Fitting an antibody to a helical patch of mixed chemistry

A binder for this site has to cover a bulky tryptophan and the small residues near it while also accommodating amides, acids and bases on the same helical surface. Burying the greasy parts is attractive, but any polar group covered along the way needs a partner to replace the water it loses. The target is an AMP-dependent synthetase/ligase domain-containing protein from Planctomycetota, and the binder is an antibody Fv. All the structures and binding outcomes here come from computation, not measurement.

Target sequence: MPSDLEQVRTIKSQTLAIIAELTANPKPTYYIDGQTVSWNDYLTNLQATVDWCERKLAGEEPFEIHSQGMT

Starting design: VH: QVQLQQSGPEVVKPGASVKMSCKASGYNFGSSAMHWVRQKPGQGLDWIGYIFIPLAFPDYDEKFKGKATLTSDTSTSTAYMELSSLRSEDTAVYYCARELDYKEGGQALAYWGQGTLVTVSS VL: DIVMTQSPDSLAVSLGERVTMNCKSSQSLLYKVYNKNALAWYQQKPGQSPKLLIYWASTRASGVPDRFSGSGSGTDFTLTISSVQAEDVAVYYCQQLLRSYTFGGGTKLEIK

Modelled complex:
């Protein structure tokens, strides 16, 4: 089963792919989960998701390194 | 202008549950996390958890797992917290607070609701 | 869990004095990707909601007076008020935002 970190990496990769599509083929609005969102808002939400993924991944690195080297 | 309007005060008996709301306006609700913070009378700030709105993903401090449940409704721009099995020591003011999104600099709770007072009386 | 320890618990100073208060974390708060420390400072005046003062350890939030500054890195952080004014009577909290987002216990500032 994928670890939490593997799932976060997958979410990041999938989100970046959606961003690439949005920038290549922009529309003024999108229909997401029963709501209409503007291109700008949708892109902002996707960028926030990538940032959240990066924070989750970075938060695990320092703890693991210190655990191995510190007692 | 960014505004977080919380639901009104609650007075409940031990063992009850309460669900409070935090209605957001003036920003893109779907672009950031909503945090919840407890402050017992005369005490400091105690982080409960957040919900990352774009994914509807909650994360909790360990001592609030099973106690607090965080949800959101993007159609009404409202975040919710439910507290279960309330005891007298759960009497506190509960705040919602919006995390800055990445465009705003990130990594801070810049906007706070007015707080919801929950009183659990035996 | 990252433990946040603030000192002193309280202090009383005269108007115009320079004040420092400290926040120490049990682990480094450095976000290596951003090369910034995930630490914020908040002010809570009596009867009010907390207000953001400083984030990323040293970045002043919009509308916060120049007399407030943050410094430090890694595990040791300081909030400084260069010239205390009457409206600065409050409790000040630090918060780490690396993971689990814990607050320090607070430092109460009073005017003599």
């Amino acid at each position: 089963m994928p670890s939490d970190l593997e799932q976060v990496r997958t979410i990041k990769s999938q989100t970046l792919a959606i961003i690439a599509e949005l920038t290549a083929n922009p529309k003024p609005t999108y229909y997401i989960d029963g709501q209409t969102v503007s291109w700008n808002d949708y892109l902002t939400n996707l960028q926030a998701t990538v940032d959240w993924c990066e924070r989750k991944l970075a938060g695990e690195e320092p703890f693991e390194i210190h655990s191995q080297g510190m007692t | 202008q960014v505004q977080l309007q919380q639901s009104g005060p609650e007075v409940v008996k031990p063992g009850a549950s309460v669900k409070m709301s935090c209605k957001a306006s003036g920003y893109n609700f779907g672009s950031s996390a909503m945090h919840w913070v407890r402050q017992k009378p005369g005490q400091g700030l105690d982080w409960i958890g957040y919900i990352f709105i774009p994914l509807a993903f909650p994360d909790y401090d360990e001592k609030f797992k099973g106690k607090a449940t965080l949800t959101s409704d993007t159609s009404t721009s409202t975040a919710y917290m439910e507290l279960s099995s309330l005891r007298s020591e759960d009497t506190a003011v509960y705040y919602c607070a919006r995390e800055l999104d990445y465009k705003e600099g990130g990594q801070a709770l810049a906007y706070w609701g007015q707080g919801t007072l929950v009183t659990v009386s035996s | 869990d990252i433990v946040m320890t603030q000192s002193p618990d309280s202090l009383a100073v005269s108007l115009g004095e320079r004040v420092t208060m400290n926040c120490k974390s049990s682990q480094s708060l450095l976000y290596k990707v951003y090369n910034k420390n995930a630490l914020a400072w908040y002010q809570q005046k009596p009867g009010q909601s907390p207000k953001l003062l400083i984030y990323w350890a040293s970045t002043r939030a919009s509308g916060v007076p120049d007399r407030f500054s943050g410094s430090g890195s890694g595990t040791d952080f300081t909030l400084t008020i260069s010239s205390v004014q009457a409206e600065d009577v409050a409790v000040y909290y630090c918060q780490q935002l690396l993971r689990s987002y814990t607050f320090g216990g607070g430092t109460k500032l009073e005017i003599k």

Antibody residues are marked HC or LC for the heavy or light chain and numbered sequentially along each. Unmarked residues belong to the target. Each variant is built on the best design so far and compared with it.

If HC G30Y and HC Y50F go ahead, the starting design is predicted to remain the better binder by far. HC G30, in CDR-H1, only grazes N45, while HC Y50, in CDR-H2, hydrogen bonds to W52. The variant has no reliable modelled placement. Adding a ring where glycine sat or removing the bonding hydroxyl could be responsible.

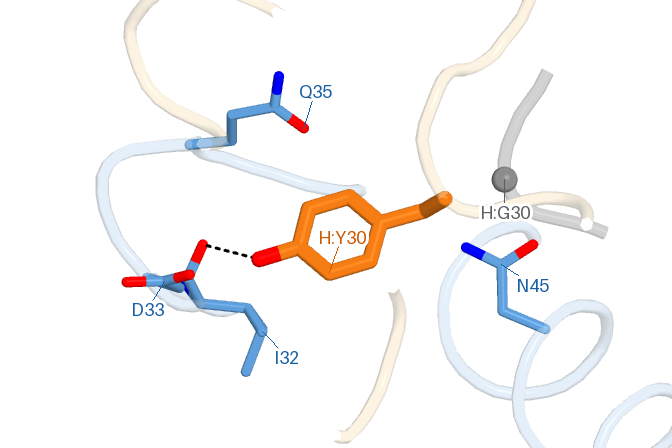
HC G30Y near target I32, D33, Q35 and N45, with the old side chain gray, the new one orange and the target's residues blue. Here and below, any dashes link polar atoms that lie close in one sampled model; the text goes by what most predictions agree on, which may be fewer bonds.

For this binder, HC Q107M with LC L30E is predicted to help binding. In CDR-H3, methionine lies against R55 as glutamine did, and may better suit the hydrocarbon stretch of that arginine. LC position 30 has no lasting target contact either way, and HC N28 stops resting against D41. Neither swap can take sole credit, and both are carried forward.

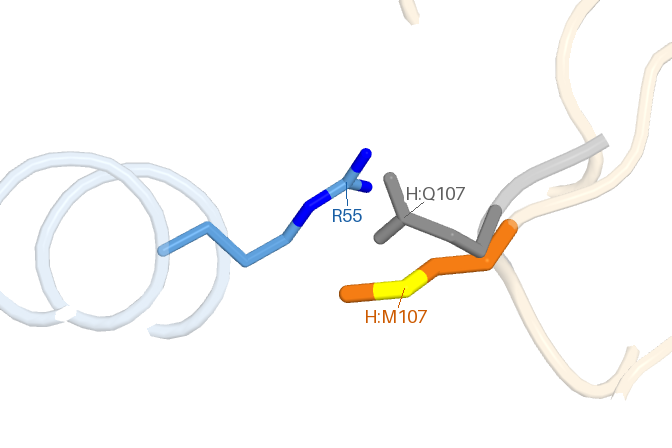
HC Q107M beside target R55.

The swap HC L55Y makes the antibody bind about the same in the model. The CDR-H2 leucine nestles against I11, T49 and W52; tyrosine keeps I11 and T49 but leaves W52. As the pose shifts, HC F57 reaches D4 and V8 while HC F52 loses A48. Gains and losses seem to cancel, and leucine stays.

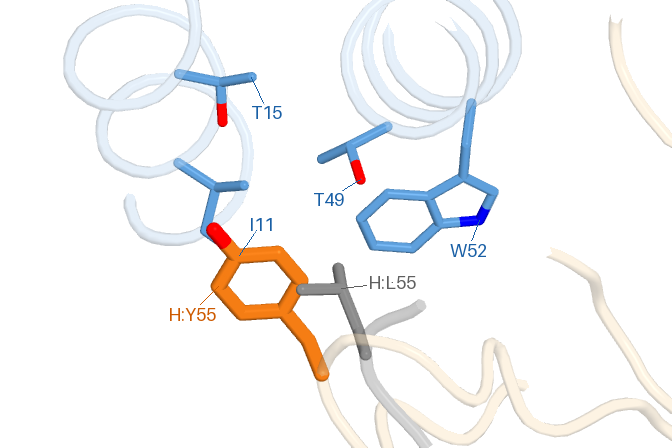
HC L55Y with target I11, T15, T49 and W52.

For the variant with HC N28D and LC Y31R, predicted binding deteriorates sharply. HC N28 had hydrogen bonded to N45, and LC Y31 had leaned on R55. No dependable pose emerges, but repulsion is a plausible concern for both swaps, since one puts an acid near D41 and the other a base near R55.

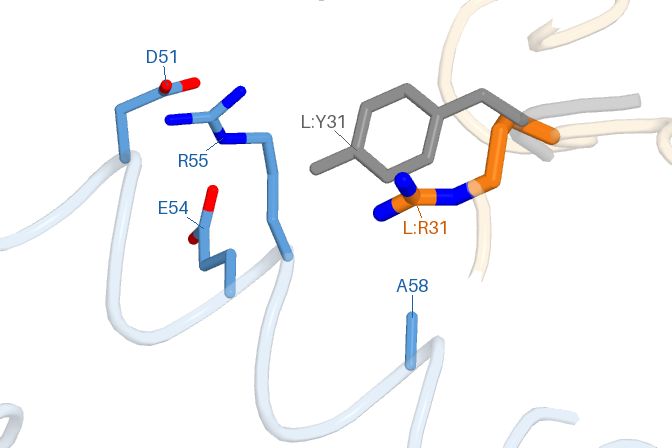
LC Y31R with target D51, E54, R55 and A58.

With HC N28Q and HC M107E, the best design so far is expected to stay well ahead. Glutamine lengthens the amide that bonds to N45, and glutamate replaces the methionine against R55. An acid beside arginine looks appealing on paper, yet the complex cannot be modelled with confidence, and the blame cannot be divided.

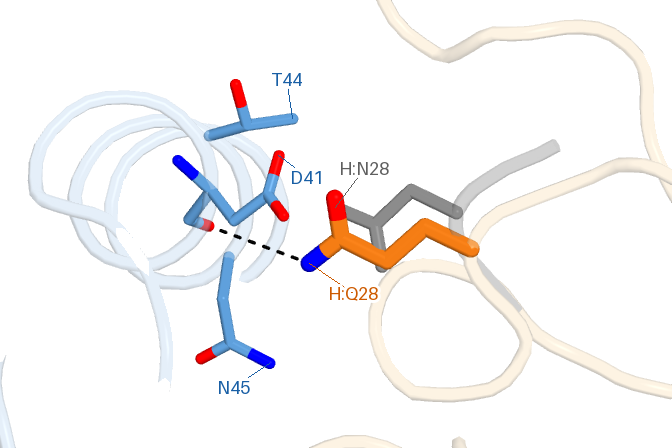
HC N28Q with target D41, T44 and N45.

Together, HC Y50I and LC Y101L are predicted to hinder binding. Isoleucine touches W52 but cannot make the tyrosine's hydrogen bond, and leucine in CDR-L3 gives up a hydrogen bond to R55. The pose moves: HC N28 trades N45 for V37, HC S31 bonds to N45 instead, and the CDR-H2 contacts with A48 and I11 disappear. The lost hydroxyls may have helped hold the antibody in register.

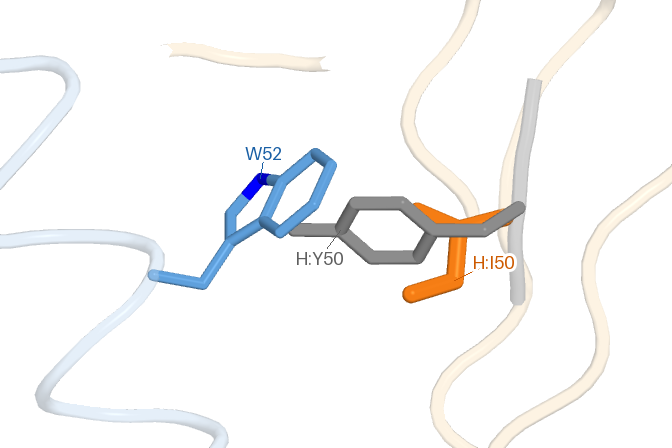
HC Y50I beside target W52, with the old binder laid onto the new pose.

Making HC F57H gives a better predicted binder. Both rings rest against W52, so the contacts do not explain the gain. Histidine is smaller and more polar, which might suit a partly exposed spot. It is carried forward.

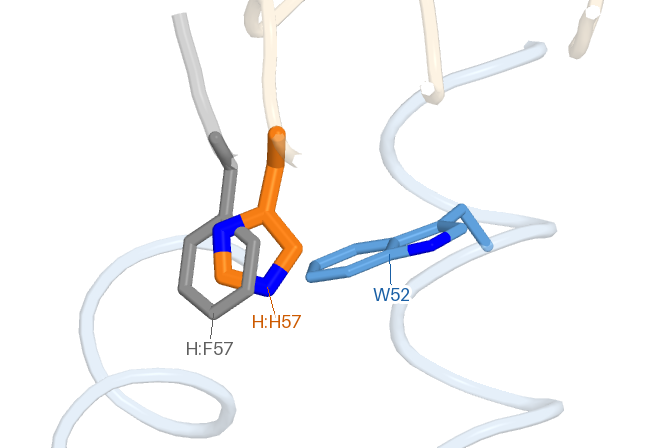
HC F57H beside target W52.

For the LC Y101R variant, predicted binding is essentially unchanged. The tyrosine's hydrogen bond to R55 gives way to a positive charge close to that same arginine, while the backbone of LC L97 gains a hydrogen bond to R55. That may offset the loss, and the swap is not adopted here.

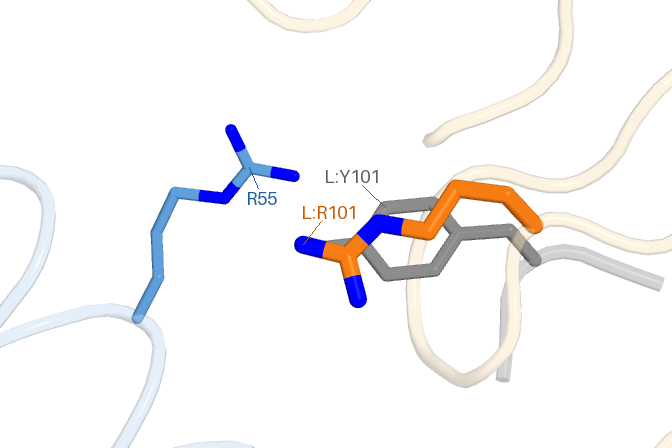
LC Y101R beside target R55.

If LC Y34K and LC Y101R go in together, the best design so far is predicted to be outperformed. In CDR-L1, lysine drops the tyrosine's hydrogen bond to D51 and finds no regular partner, while LC R101 again sits near R55. Since LC Y101R alone is neutral, the gain points to LC Y34K or to the combination. The contacts do not explain it, though a distant attraction to D51 and E54 is conceivable. Both swaps are kept.

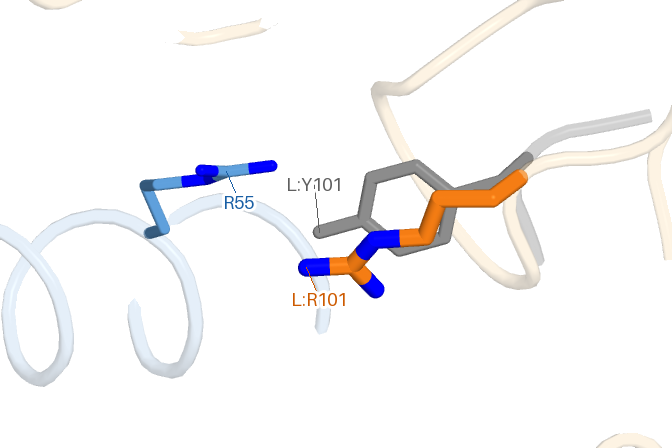
LC Y101R and target R55 in the variant that also carries LC Y34K.

Pairing HC F52Y with LC Y31V is predicted to hinder binding severely. HC F52 had covered A48, T49 and W52, and LC Y31 had lain across R55 and A58. One ring gains a hydroxyl and the other gives way to a short branched side chain. With no trustworthy pose, this variant alone cannot say which matters.

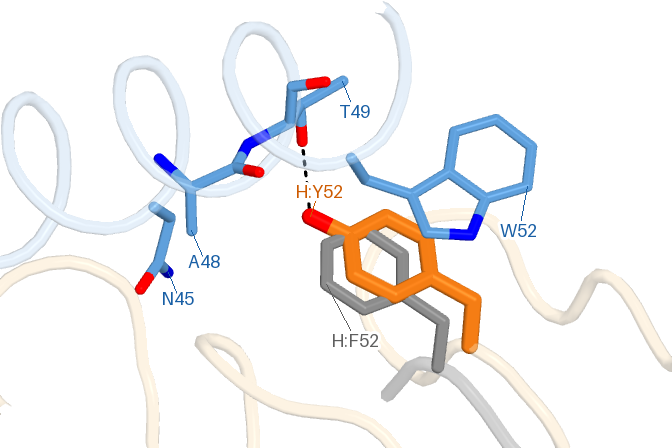
HC F52Y with target N45, A48, T49 and W52.

The swap HC Y102F leaves the antibody binding no differently in the model. This CDR-H3 ring sits against Q47, A48 and D51 in both forms, and phenylalanine also reaches T44. The hydroxyl appears dispensable, but removing it brings no clear benefit, so tyrosine stays.

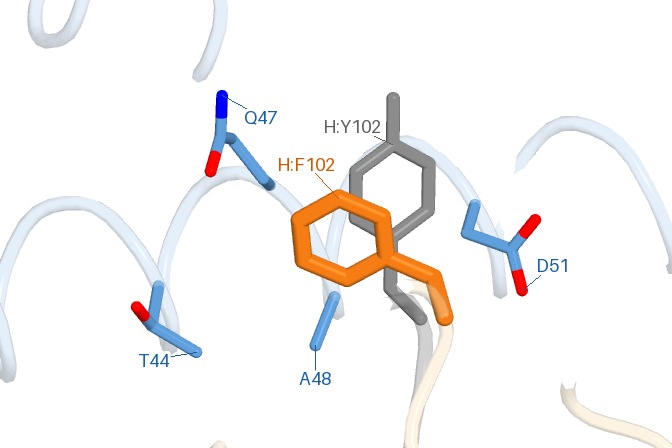
HC Y102F with target T44, Q47, A48 and D51.

For HC F52Y on its own, predicted binding falls steeply. The new hydroxyl hydrogen bonds to the backbone of A48 and T49 and to the T49 side chain, but the ring no longer nests against A48. HC L55 exchanges T49 for I11, and LC K32 picks up F63. The new bonds probably fail to repay the cost of forcing a polar group into a snug spot. This swap could by itself account for the previous pair containing it.

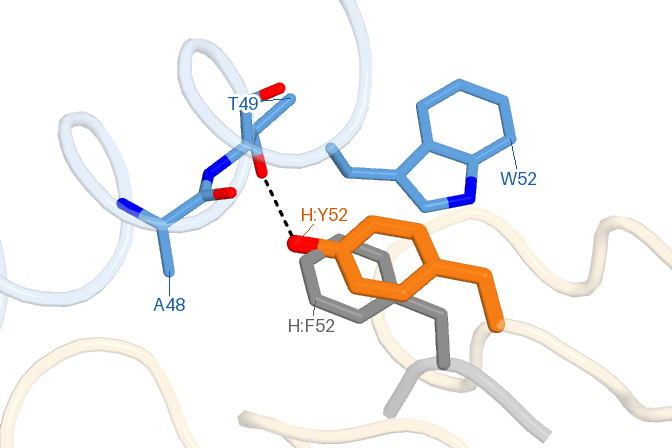
HC F52Y, as a single swap, with target A48, T49 and W52.

If HC S31W goes ahead, the best design so far remains the stronger predicted binder. Serine only brushes T44, N45 and A48, whereas tryptophan presses against D41, T44 and N45. Meanwhile the hydrogen bonds from HC N28 to N45 and from HC K103 to T44 vanish, suggesting that the large ring crowds out useful polar contacts.

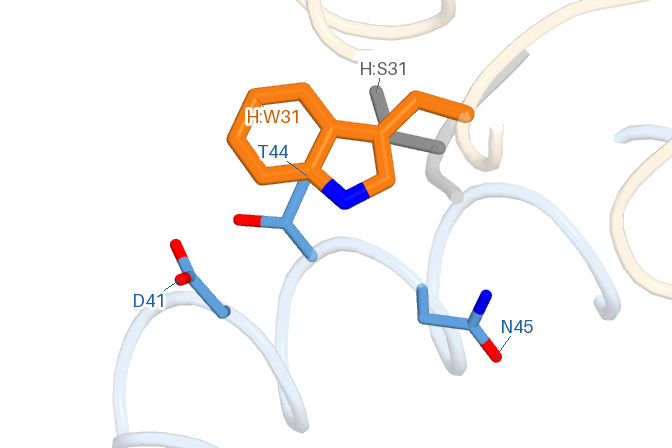
HC S31W with target D41, T44 and N45.

For this binder, HC N28T with LC R99Y is expected to weaken binding. Threonine loses the hydrogen bond to N45 and makes no lasting contact in its place, while tyrosine rests against G59 as arginine did. The lost bond is the more visible explanation, although neither swap is tested alone.

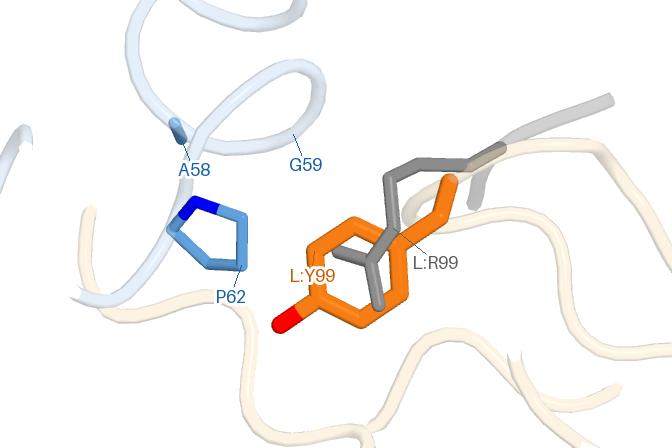
LC R99Y with target A58, G59 and P62.

Combining HC F52R and HC Y102E makes the antibody bind far worse in the prediction. Charges replace the ring over A48, T49 and W52 and the ring beside Q47, A48 and D51, and the model settles on no credible arrangement. Burying an arginine and bringing glutamate near D51 could each be costly.

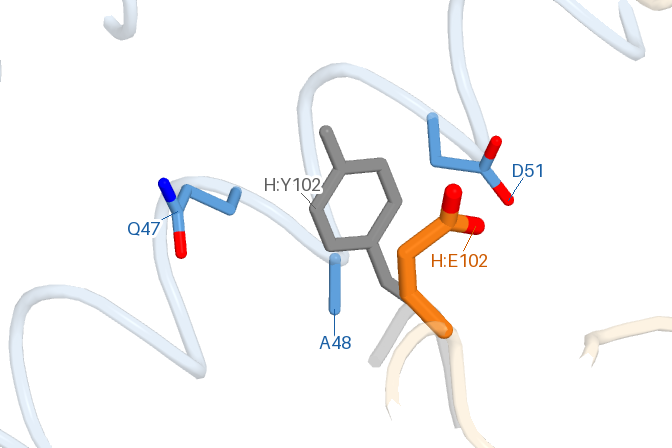
HC Y102E with target Q47, A48 and D51, the variant laid onto the earlier design's pose.

For the variant with HC G30L and HC H57V, predicted binding holds about level. Leucine skims N45 just as glycine did, and valine takes over the histidine's contact with W52. A ring therefore seems unnecessary at HC position 57, though opposing effects could be hidden in the pair. Neither swap is kept.

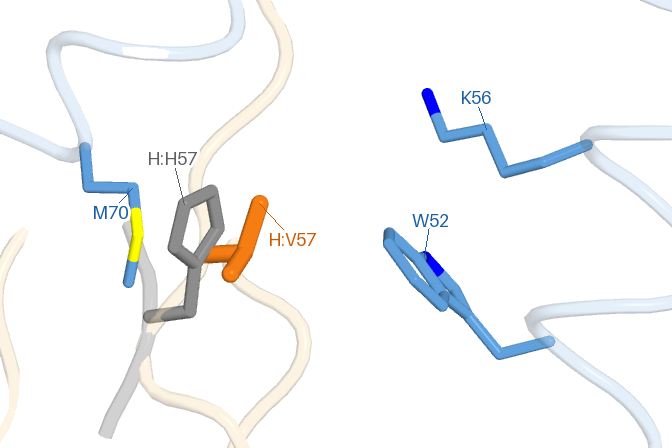
HC H57V with target W52, K56 and M70.

With HC P54R and LC V33Q, the best design so far is predicted to be surpassed. The CDR-H2 proline hardly reaches N45 and T49, but arginine lies along N45 and hydrogen bonds to T49. HC N28 gains a bond to the D41 backbone, and the HC S31 backbone gains one to N45. LC Q33 only grazes E54 and A58, much as valine grazed E54. The contacts point toward the arginine without isolating it, and both swaps are kept.

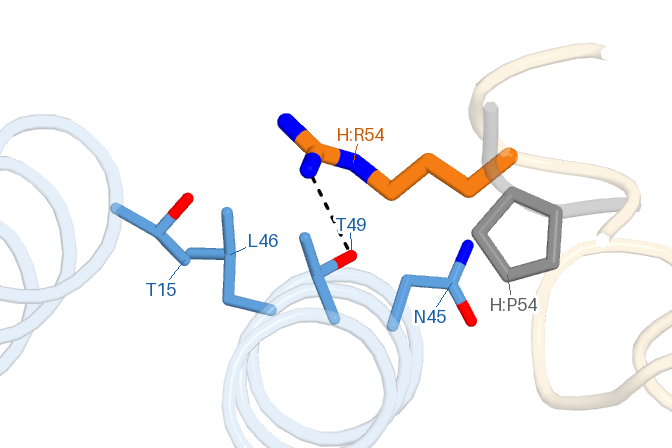
HC P54R with target T15, N45, L46 and T49.

This is the best design overall, with a confidently modelled interface and far better predicted binding than the start. It carries HC P54R, F57H and Q107M, and LC L30E, V33Q, Y34K and Y101R.

Final design: VH: QVQLQQSGPEVVKPGASVKMSCKASGYNFGSSAMHWVRQKPGQGLDWIGYIFIRLAHPDYDEKFKGKATLTSDTSTSTAYMELSSLRSEDTAVYYCARELDYKEGGMALAYWGQGTLVTVSS VL: DIVMTQSPDSLAVSLGERVTMNCKSSQSLEYKQKNKNALAWYQQKPGQSPKLLIYWASTRASGVPDRFSGSGSGTDFTLTISSVQAEDVAVYYCQQLLRSRTFGGGTKLEIK

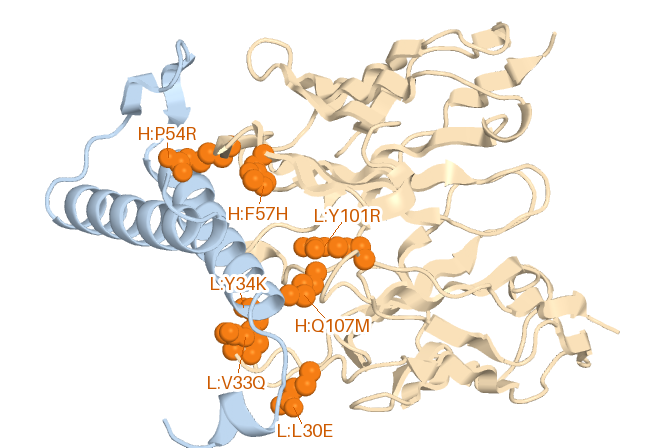
The final complex, with the target pale blue, the binder pale orange and side chains that differ from the start as orange spheres.

The predictions favor a nonpolar center over A48, T49 and W52, with phenylalanine at HC 52 and leucine at HC 55, where tyrosine only ties. Around W52 they favor the hydrogen-bonding HC Y50, and histidine over phenylalanine at HC 57. HC 102 takes either tyrosine or phenylalanine against Q47 and D51. Near D41, T44 and N45, the preferred designs make polar contacts through HC N28, S31 and K103, with HC R54 reaching T49. R55 is flanked by HC M107 and LC Y31 and forms a salt bridge with HC E99, while K56 pairs with HC D59, though these acids are never varied.

The clearest things to avoid are a hydroxyl at HC 52 and a bulky ring at HC 31. Replacing HC N28, HC Y50 or LC Y31 also looks risky, on evidence from paired swaps only. Added hydrogen bonds and contacts seem to help predicted binding only when they leave the surrounding fit intact.